Substitutions in a minibinder against FliJ

The target is the flagellar protein FliJ from Paracoccaceae.

Target sequence: MKDERLARLRQMAEMVLETRSAELARATARRDALREQLTALDRLPPAGADLAASQSWFAFEQWASARRAEINLNLAAREAERLGQLQETRRAFGRSQVLGRLKKV

Starting binder sequence: MRRRTRRERLRRLALDAFEALVEYLSENPDPEENEAVLRIFFRLLRAIADDGRPFRREFREKVSDPALLALLDRLEEEWER

The two are predicted to dock like this:
């Protein structure tokens, strides 16, 4: 027989888990967007290029280096947020699992 | 058509859950399990309530067992830390 006395508590646990999972997904998307920006800054120097092409590449690389530093600082912050949300999601899942097992007598 | 705010629905759900939980705890003989389940309830309540203030007054009205009241006090002290 299902124990209706715990049904509301299980409902609460499911709501929290859904909320935490959605927050984790958004944090992951923000982290991934920064990784894509970092990848987009990767360019090889021109092979056999004339002086103008080399100077243009060096100017880009100077700008890109500063941009990478900015992105990496932001990425570290987003990864810390994501890891925190991952922990909260794991805790919410564990609580749901414990509550789901209480009726198995 | 009646409409309730999300906060009102969450409050009602939490009160209903606690009322049923008190009945469950009064029948369950395992004190360690009872504390674990009630701790889970307060963790879930904190996740639902933004300001962290529980519906403390309303919950206490549903409890007459002195041992359960003492457990509630201990867990609410942990909440406020």
């Amino acid at each position: 027989m299902k124990d209706e006395r715990l049904a509301r508590l299980r409902q609460m646990a499911e709501m929290v888990l859904e909320t935490r999972s959605a927050e984790l997904a958004r944090a992951t998307a923000r982290r991934d967007a920064l990784r894509e920006q970092l990848t987009a800054l990767d360019r090889l120097p021109p092979a056999g290029a004339d002086l103008a092409a080399s100077q243009s590449w060096f100017a880009f690389e100077q700008w890109a280096s500063a941009r990478r530093a900015e992105i990496n600082l932001n990425l570290a912050a987003r990864e810390a947020e994501r890891l925190g949300q991952l922990q909260e999601t794991r805790r919410a899942f564990g609580r749901s699992q414990v509550l789901g097992r209480l009726k198995k007598v | 058509m009646r409409r309730r705010t999300r906060r009102e629905r969450l409050r009602r759900l939490a009160l209903d859950a606690f009322e049923a939980l008190v009945e469950y705890l009064s029948e369950n003989p395992d004190p360690e399990e009872n504390e674990a389940v009630l701790r889970i309830f307060f963790r879930l309540l904190r996740a639902i309530a933004d300001d962290g203030r529980p519906f403390r007054r309303e919950f206490r009205e549903k409890v007459s067992d002195p041992a359960l009241l003492a457990l509630l006090d201990r867990l609410e002290e942990e909440w406020e830390r």

All structures and binding outcomes here are computational estimates, and none has been measured.

1. Binder Ala47, in helix 2, rests against target Val16. What does the longer side chain of Ala47Met do? Prediction: The variant comes out about level with its parent, the starting design, which is retained. Met47 keeps the contact and also reaches target Arg20, Glu88 and Ala92, so touching more of the target is apparently not enough in itself.

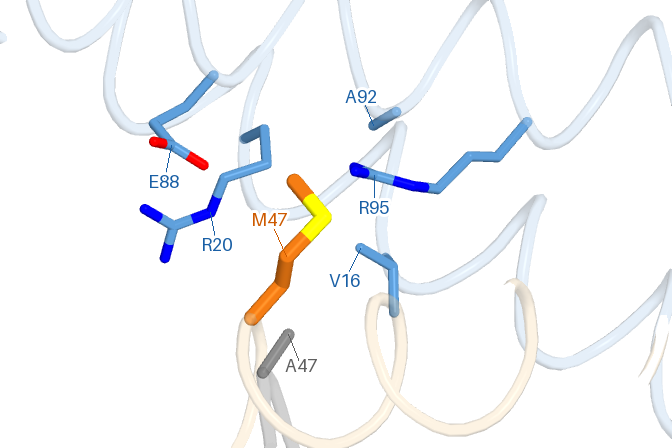
Ala47Met beside target Val16, Arg20, Glu88 and Ala92, with the old side chain gray, the new one orange and target residues blue. The close-ups each come from a single predicted structure, whose polar contacts are dashed; some don't hold up in repeat predictions, and the text doesn't count them.

2. Binder Ile40 lies against target Arg95, Val98 and Leu99, while binder Leu21 grazes target Arg5, Leu6 and Leu9, and binder Ile48 grazes target Met12 and Val16. How do Leu21Tyr, Ile40Trp and Ile48Val fare together? Prediction: The variant is far less likely to bind, by the model, and is dropped. No reliable bound arrangement emerges. The two aromatic rings may crowd the interface, though neither is tested alone.

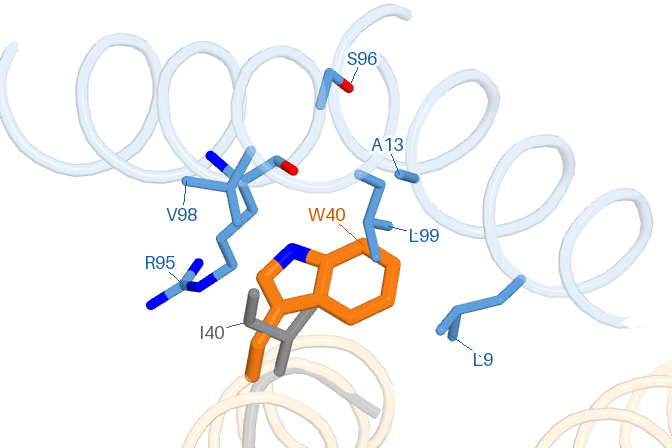
Ile40Trp laid onto the parent's pose, near target Arg95, Val98 and Leu99.

3. Binder Asp65 sits in a loop with no consistent target contact. Does reversing its charge with Asp65Arg matter? Prediction: Predicted affinity is essentially unchanged, and the parent stays. Arg65 also finds no steady partner, which probably explains the indifference. Binder Arg6 gains a salt bridge to target Glu18 and a hydrogen bond to the backbone of target Met15, without evident benefit.

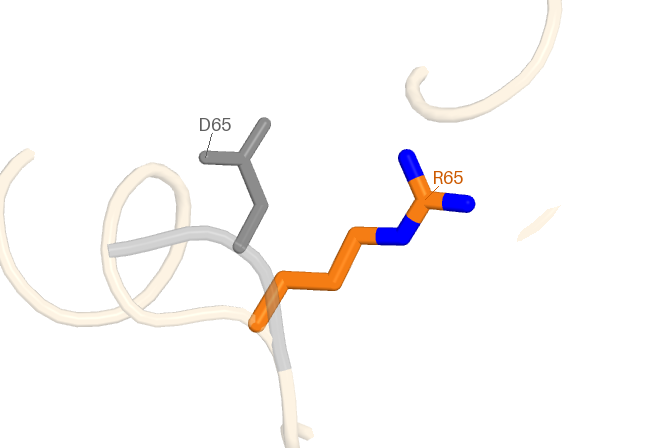
Asp65Arg, with no target residue near enough to be drawn.

4. Binder Ala17, in helix 1, touches target Arg8, while the binder's loop residue Pro29 has no steady contact and its Ile48 skims target Met12 and Val16. What follows from Ala17Val, Pro29Gly and Ile48Ala? Prediction: This variant comes out far behind in the prediction and is set aside. With no dependable complex to inspect, the cause is uncertain. Branched valine may fit poorly where alanine sat, and glycine may loosen the loop.

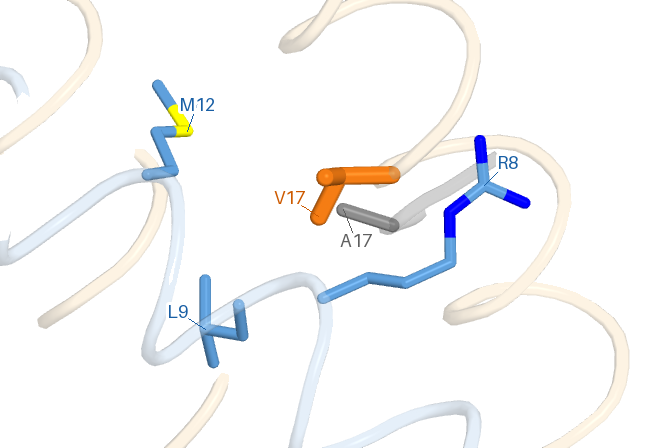
Ala17Val with target Arg8, Leu9 and Met12.

5. Binder Ala14 and Phe41 meet target Met12 from different helices, and Phe41 also touches target Leu9. What happens when Ala14Ile and Phe41Leu redistribute their bulk? Prediction: Predicted affinity decreases sharply, so the parent remains. The model cannot place the binder with confidence. Both new residues are hydrophobic, which suggests that shape matters around target Met12 as well as greasiness.

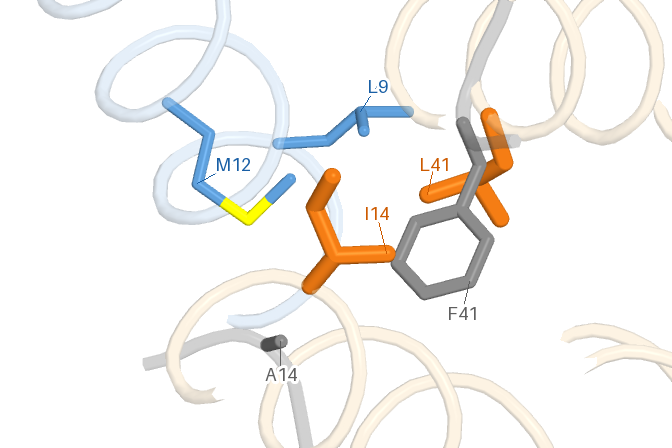
Phe41Leu and Ala14Ile beside target Leu9 and Met12.

6. Binder Arg43, in helix 2, lies against target Arg95, another positive residue. What is the effect of removing the side chain with Arg43Gly? Prediction: The variant is predicted to bind more tightly and becomes the parent. Gly43 only brushes target Arg95. Relief of charge repulsion probably outweighs both the lost packing and glycine's usual cost to a helix.

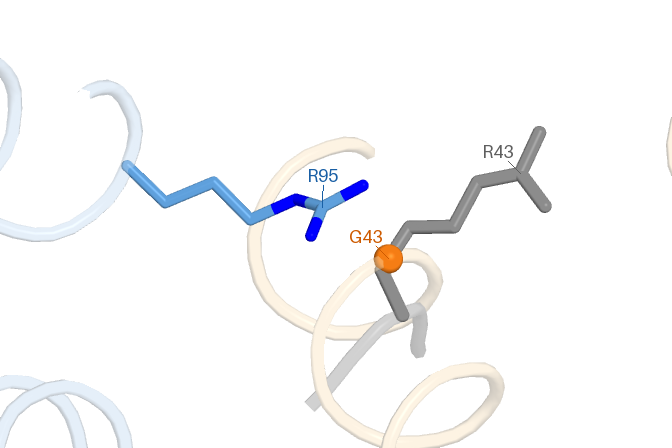
Arg43Gly next to target Arg95.

7. Binder Ala20 touches target Arg5, binder Ala47 now has a backbone hydrogen bond with target Arg20, and binder Glu77, in helix 4, has no steady contact. Where do Ala20Asp, Ala47Ser and Glu77Ala leave the design? Prediction: It comes out ahead in the prediction, and all three substitutions are carried forward. Asp20 stays against target Arg5 and adds a salt bridge to target Arg8, Ser47 keeps the hydrogen bond, and Ala77 remains unengaged. Binder Ala17 also reaches target Leu9. An acid beside two arginines is a plausible source of the gain, although its share is not isolated.

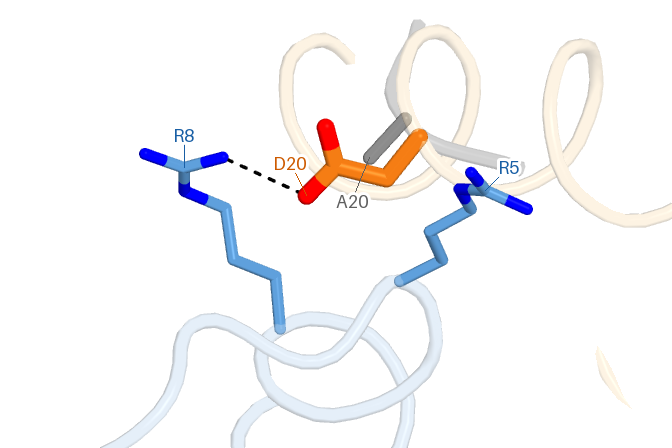
Ala20Asp with target Arg5 and Arg8.

8. Binder Leu13 contacts target Arg8, Gln11 and Met12, binder Phe41 covers target Leu9 and Met12, and binder Ser47 hydrogen bonds to target Arg20. How does the model treat Leu13Lys, Phe41Asp and Ser47Thr? Prediction: The variant is far inferior by the score and is discarded. It has no credible docked position. Burying aspartate against hydrophobic residues is probably costly, and lysine may also repel target Arg8.

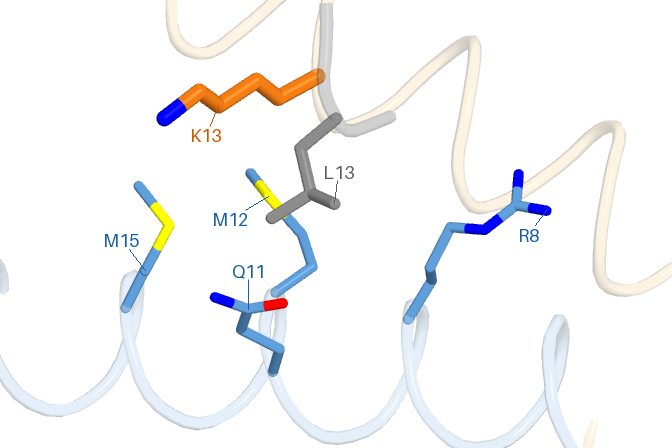
Leu13Lys among target Arg8, Gln11, Met12 and Met15.

9. Along helix 2, binder Ile40 meets target Arg95, Val98 and Leu99, binder Leu44 nestles among target Met12, Ala13, Val16 and Arg95, and binder Leu45 just reaches target Met12. What comes of Ile40Val, Leu44Tyr and Leu45Asn? Prediction: Binding is predicted to be much weaker, and the parent stands. The complex is too uncertain to show why, but tyrosine may be too large and polar for the space that Leu44 fills.

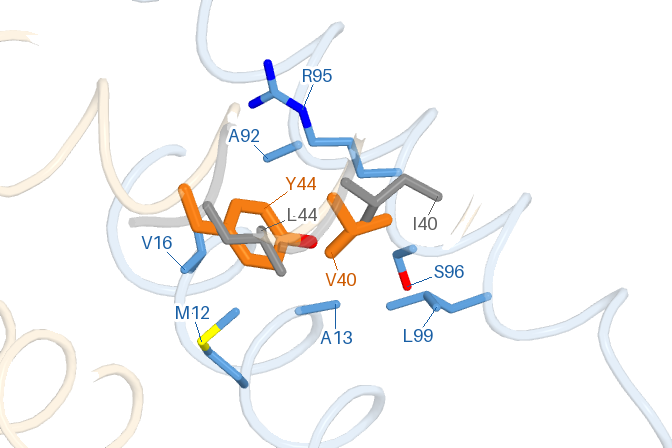
Leu44Tyr and Ile40Val near target Met12, Ala13, Val16, Arg95 and Leu99.

10. Binder Leu13 lies across target Arg8, Gln11 and Met12. What does Leu13Ser do on its own? Prediction: The variant is about as likely to bind as the parent, by the model, and is not adopted. Ser13 has no steady contact, while binder Asp16 gains a salt bridge to target Arg8. Either the leucine contributes little or the new charge pair makes up for it.

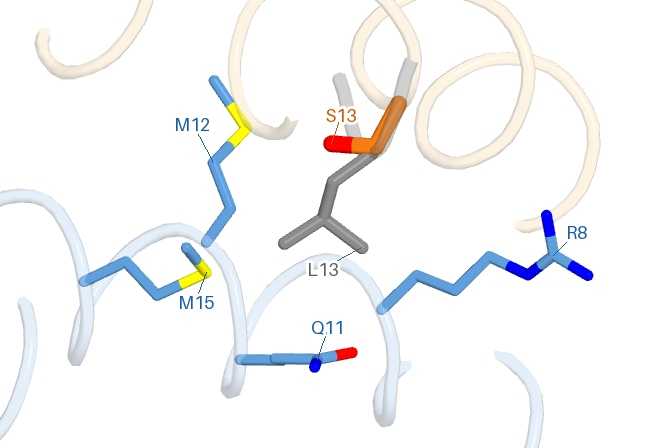
Leu13Ser with target Arg8, Gln11, Met12 and Met15.

11. Binder Tyr24, in helix 1, leans on target Arg5 and Leu6. Does exchanging its ring for an aliphatic group, Tyr24Leu, change things? Prediction: Predicted affinity holds roughly steady, and the parent keeps its tyrosine. Leu24 retains both contacts and adds target Met1 and Lys2, while binder Glu33 leaves target Leu102. The ring and its hydroxyl seem dispensable when another hydrophobic group takes their place.

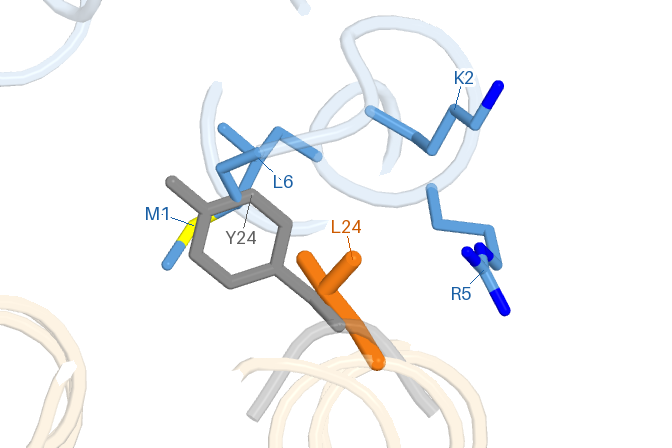
Tyr24Leu beside target Met1, Lys2, Arg5 and Leu6.

12. Binder Ala17 touches target Arg8 and Leu9, binder Asp20 pairs with target Arg8, and binder Leu44 sits among target Met12, Ala13, Val16 and Arg95. What about Ala17Arg, Asp20Glu and Leu44Lys? Prediction: The variant falls far behind in the prediction and is not kept. No trustworthy complex forms in the model. Both new positive charges would lie near target arginines and hydrophobic side chains, a likely penalty that cannot be separated from the effect of lengthening the acid.

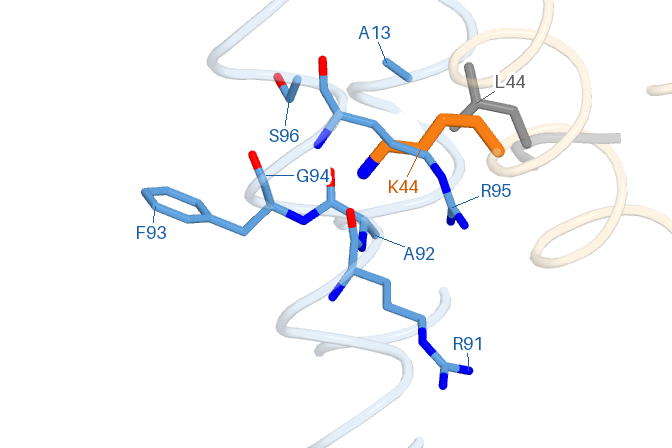
Leu44Lys superimposed on the parent's pose, near target Ala13, Ala92 and Arg95.

13. Binder Asp16 touches target Arg8, binder Tyr24 rests on target Arg5 and Leu6, and binder Ser47 bonds to target Arg20. How do Asp16Glu, Tyr24Asp and Ser47Asp suit these arginines? Prediction: Predicted affinity decreases, leaving the parent in place. Yet Glu16, Asp24 and Asp47 form salt bridges with target Arg8, Arg5 and Arg20, respectively. Asp24 gives up the contact with target Leu6, and Asp47 approaches the negative target Glu88. Those costs, along with stripping water from the charges, may exceed what the bridges return.

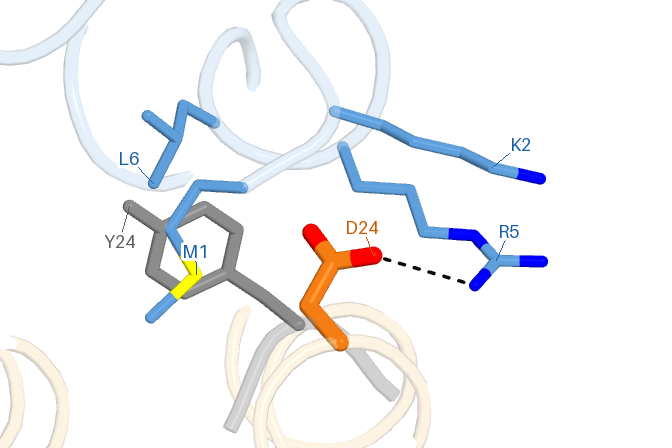
Tyr24Asp with target Met1, Lys2, Arg5 and Leu6.

14. Binder Leu21 lightly contacts target Arg5, Leu6 and Leu9, and binder Leu44 fits against target Met12, Ala13, Val16 and Arg95. What results from Leu21Phe with Leu44Lys? Prediction: By the model, binding becomes far less likely, and neither substitution is retained. The binder's placement is unresolved. Lysine in a largely hydrophobic site is again a suspect, though the bulkier Phe21 could contribute.

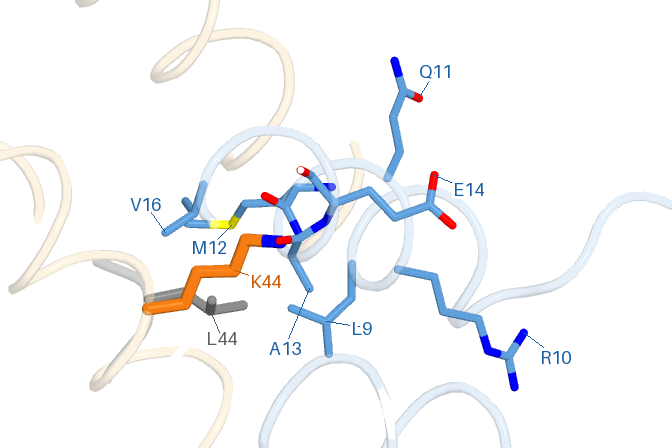
Leu44Lys overlaid on the parent's pose, near target Leu9, Met12, Ala13 and Val16.

15. The ring of binder Phe41 lies against target Leu9 and Met12. What does the single substitution Phe41Glu do? Prediction: The variant is predicted to bind far more weakly and is rejected. Glu41 still touches target Leu9 but loses target Met12. Here the loss can be assigned to one substitution, probably because a carboxylate both covers less of this nonpolar patch and is costly to bury.

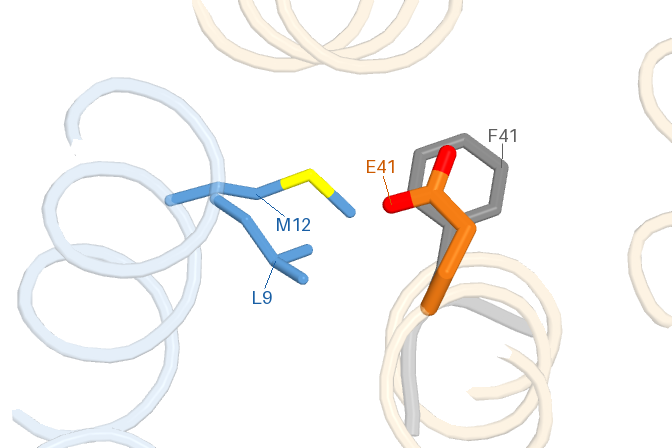
Phe41Glu against target Leu9 and Met12.

16. Binder Glu33 touches target Leu102, binder Leu45 grazes target Met12, and binder Leu75, in helix 4, has no regular target partner. How do Glu33Gln, Leu45Val and Leu75Ile compare with the parent? Prediction: The variant is superior by the score and becomes the new parent. Contacts at the three substituted positions are unchanged and do not explain the gain. Elsewhere, binder Leu21 settles onto target Leu9, and binder Tyr24 and Asn28 reach target Val105, so a subtle change in seating may be responsible.

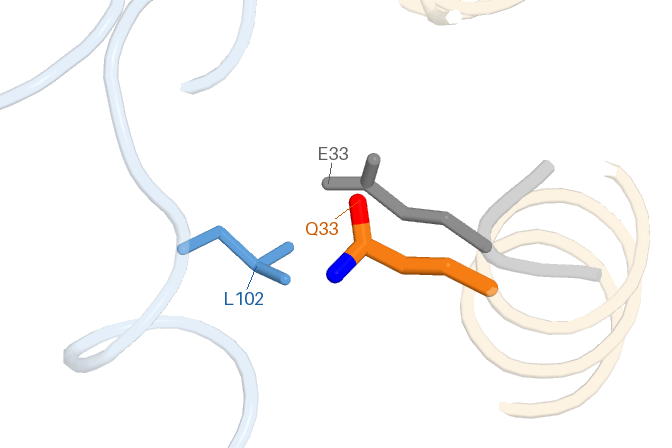
Glu33Gln beside target Leu102.

17. Binder Ala14 contacts target Met12, the binder's loop residue Asn28 touches target Val105, and binder Leu44 meets target Met12, Ala13, Val16 and Arg95. What is expected of Ala14Trp, Asn28Asp and Leu44Ala? Prediction: Predicted affinity decreases steeply, and the parent is unchanged. The model finds no convincing way to seat the binder. Tryptophan may collide with target Met12 while alanine leaves a hollow at position 44, but the three effects cannot be told apart.

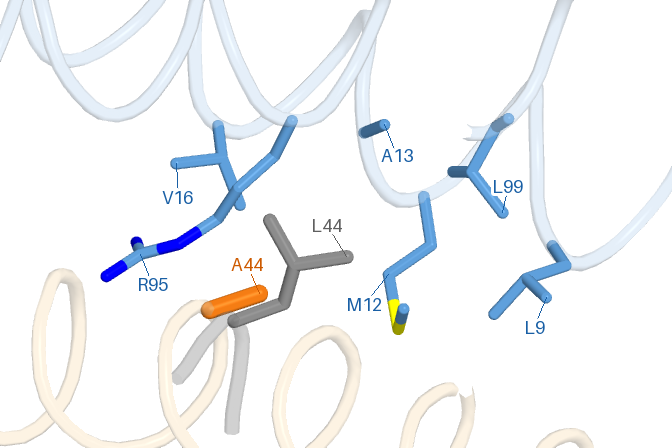
Leu44Ala among target Met12, Ala13, Val16 and Arg95.

18. Binder Glu27, in helix 1, forms a salt bridge with target Arg5, and binder Asp50 lies in a loop without steady contact. What do Glu27Asp and Asp50Leu bring? Prediction: The variant is more likely to bind, by the model, and both substitutions are kept. Asp27 preserves the bridge and now also presses against target Arg5, while Leu50 remains unengaged. Binder Glu23 and Ser47 pick up backbone hydrogen bonds with target Arg5 and Arg20, respectively, and binder Ile48 meets target Val16. The shorter acid may allow a closer fit, though the loop change could act indirectly.

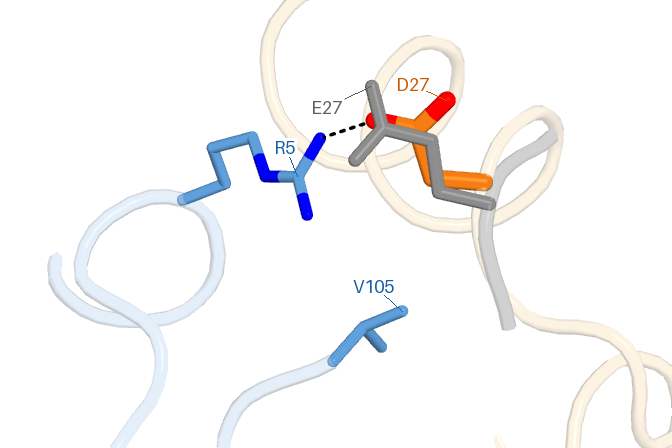
Glu27Asp with target Arg5 and Val105.

19. Binder Val37 skims target Leu9, Leu99 and Leu102, and binder Ile40 rests on target Arg95, Val98 and Leu99. What happens when Val37Thr and Ile40Thr introduce hydroxyl groups? Prediction: The variant roughly ties with the parent in the prediction and is not taken forward. Thr40 keeps the same partners and Thr37 contacts target Leu102. Threonine branches like the residues it replaces, which may preserve enough of their shape.

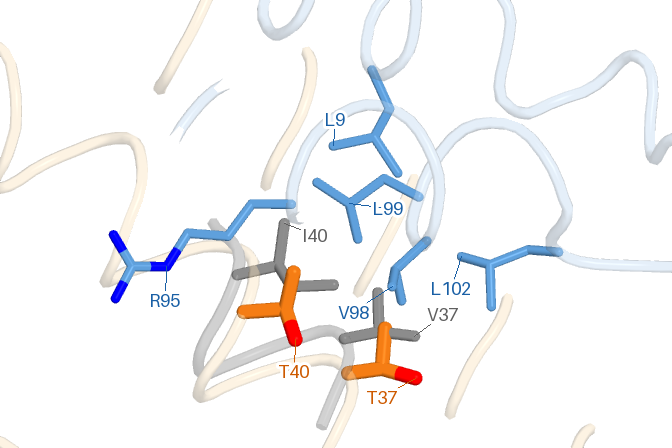
Ile40Thr and Val37Thr near target Leu9, Arg95, Val98, Leu99 and Leu102.

The best design overall is variant 18, which has a confidently modelled interface and is predicted to bind far more tightly than the start. It carries Ala20Asp, Glu27Asp, Glu33Gln, Arg43Gly, Leu45Val, Ala47Ser, Asp50Leu, Leu75Ile and Glu77Ala.

Final binder sequence: MRRRTRRERLRRLALDAFEDLVEYLSDNPDPEQNEAVLRIFFGLVRSIALDGRPFRREFREKVSDPALLALLDRIEAEWER

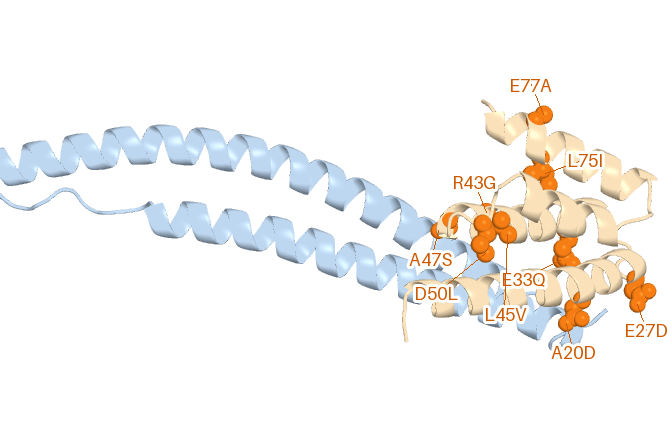
The final complex, with the target pale blue, the binder pale orange and side chains that differ from the start as orange spheres.

What, then, does this target want from a binder? The predictions favor a hydrophobic centre, with binder Phe41 and Leu44 covering target Leu9, Met12, Ala13 and Val16. The evidence is direct for Phe41, whereas Leu44 is replaced only alongside other residues, always with a large predicted loss. Small residues at binder positions 14 and 17 and leucine at 21 look prudent on similarly indirect grounds. There is more freedom nearby, where binder position 13 accepts serine, 24 accepts leucine, and 37 and 40 together accept threonine.

Around that centre, the favored designs place aspartates at binder positions 20 and 27 to pair with target Arg8 and Arg5, and remove the positive side chain at binder position 43, opposite target Arg95. The predictions argue against putting charges or much larger rings into the centre, and against adding salt bridges at the price of hydrophobic contact or of an acid near target Glu88.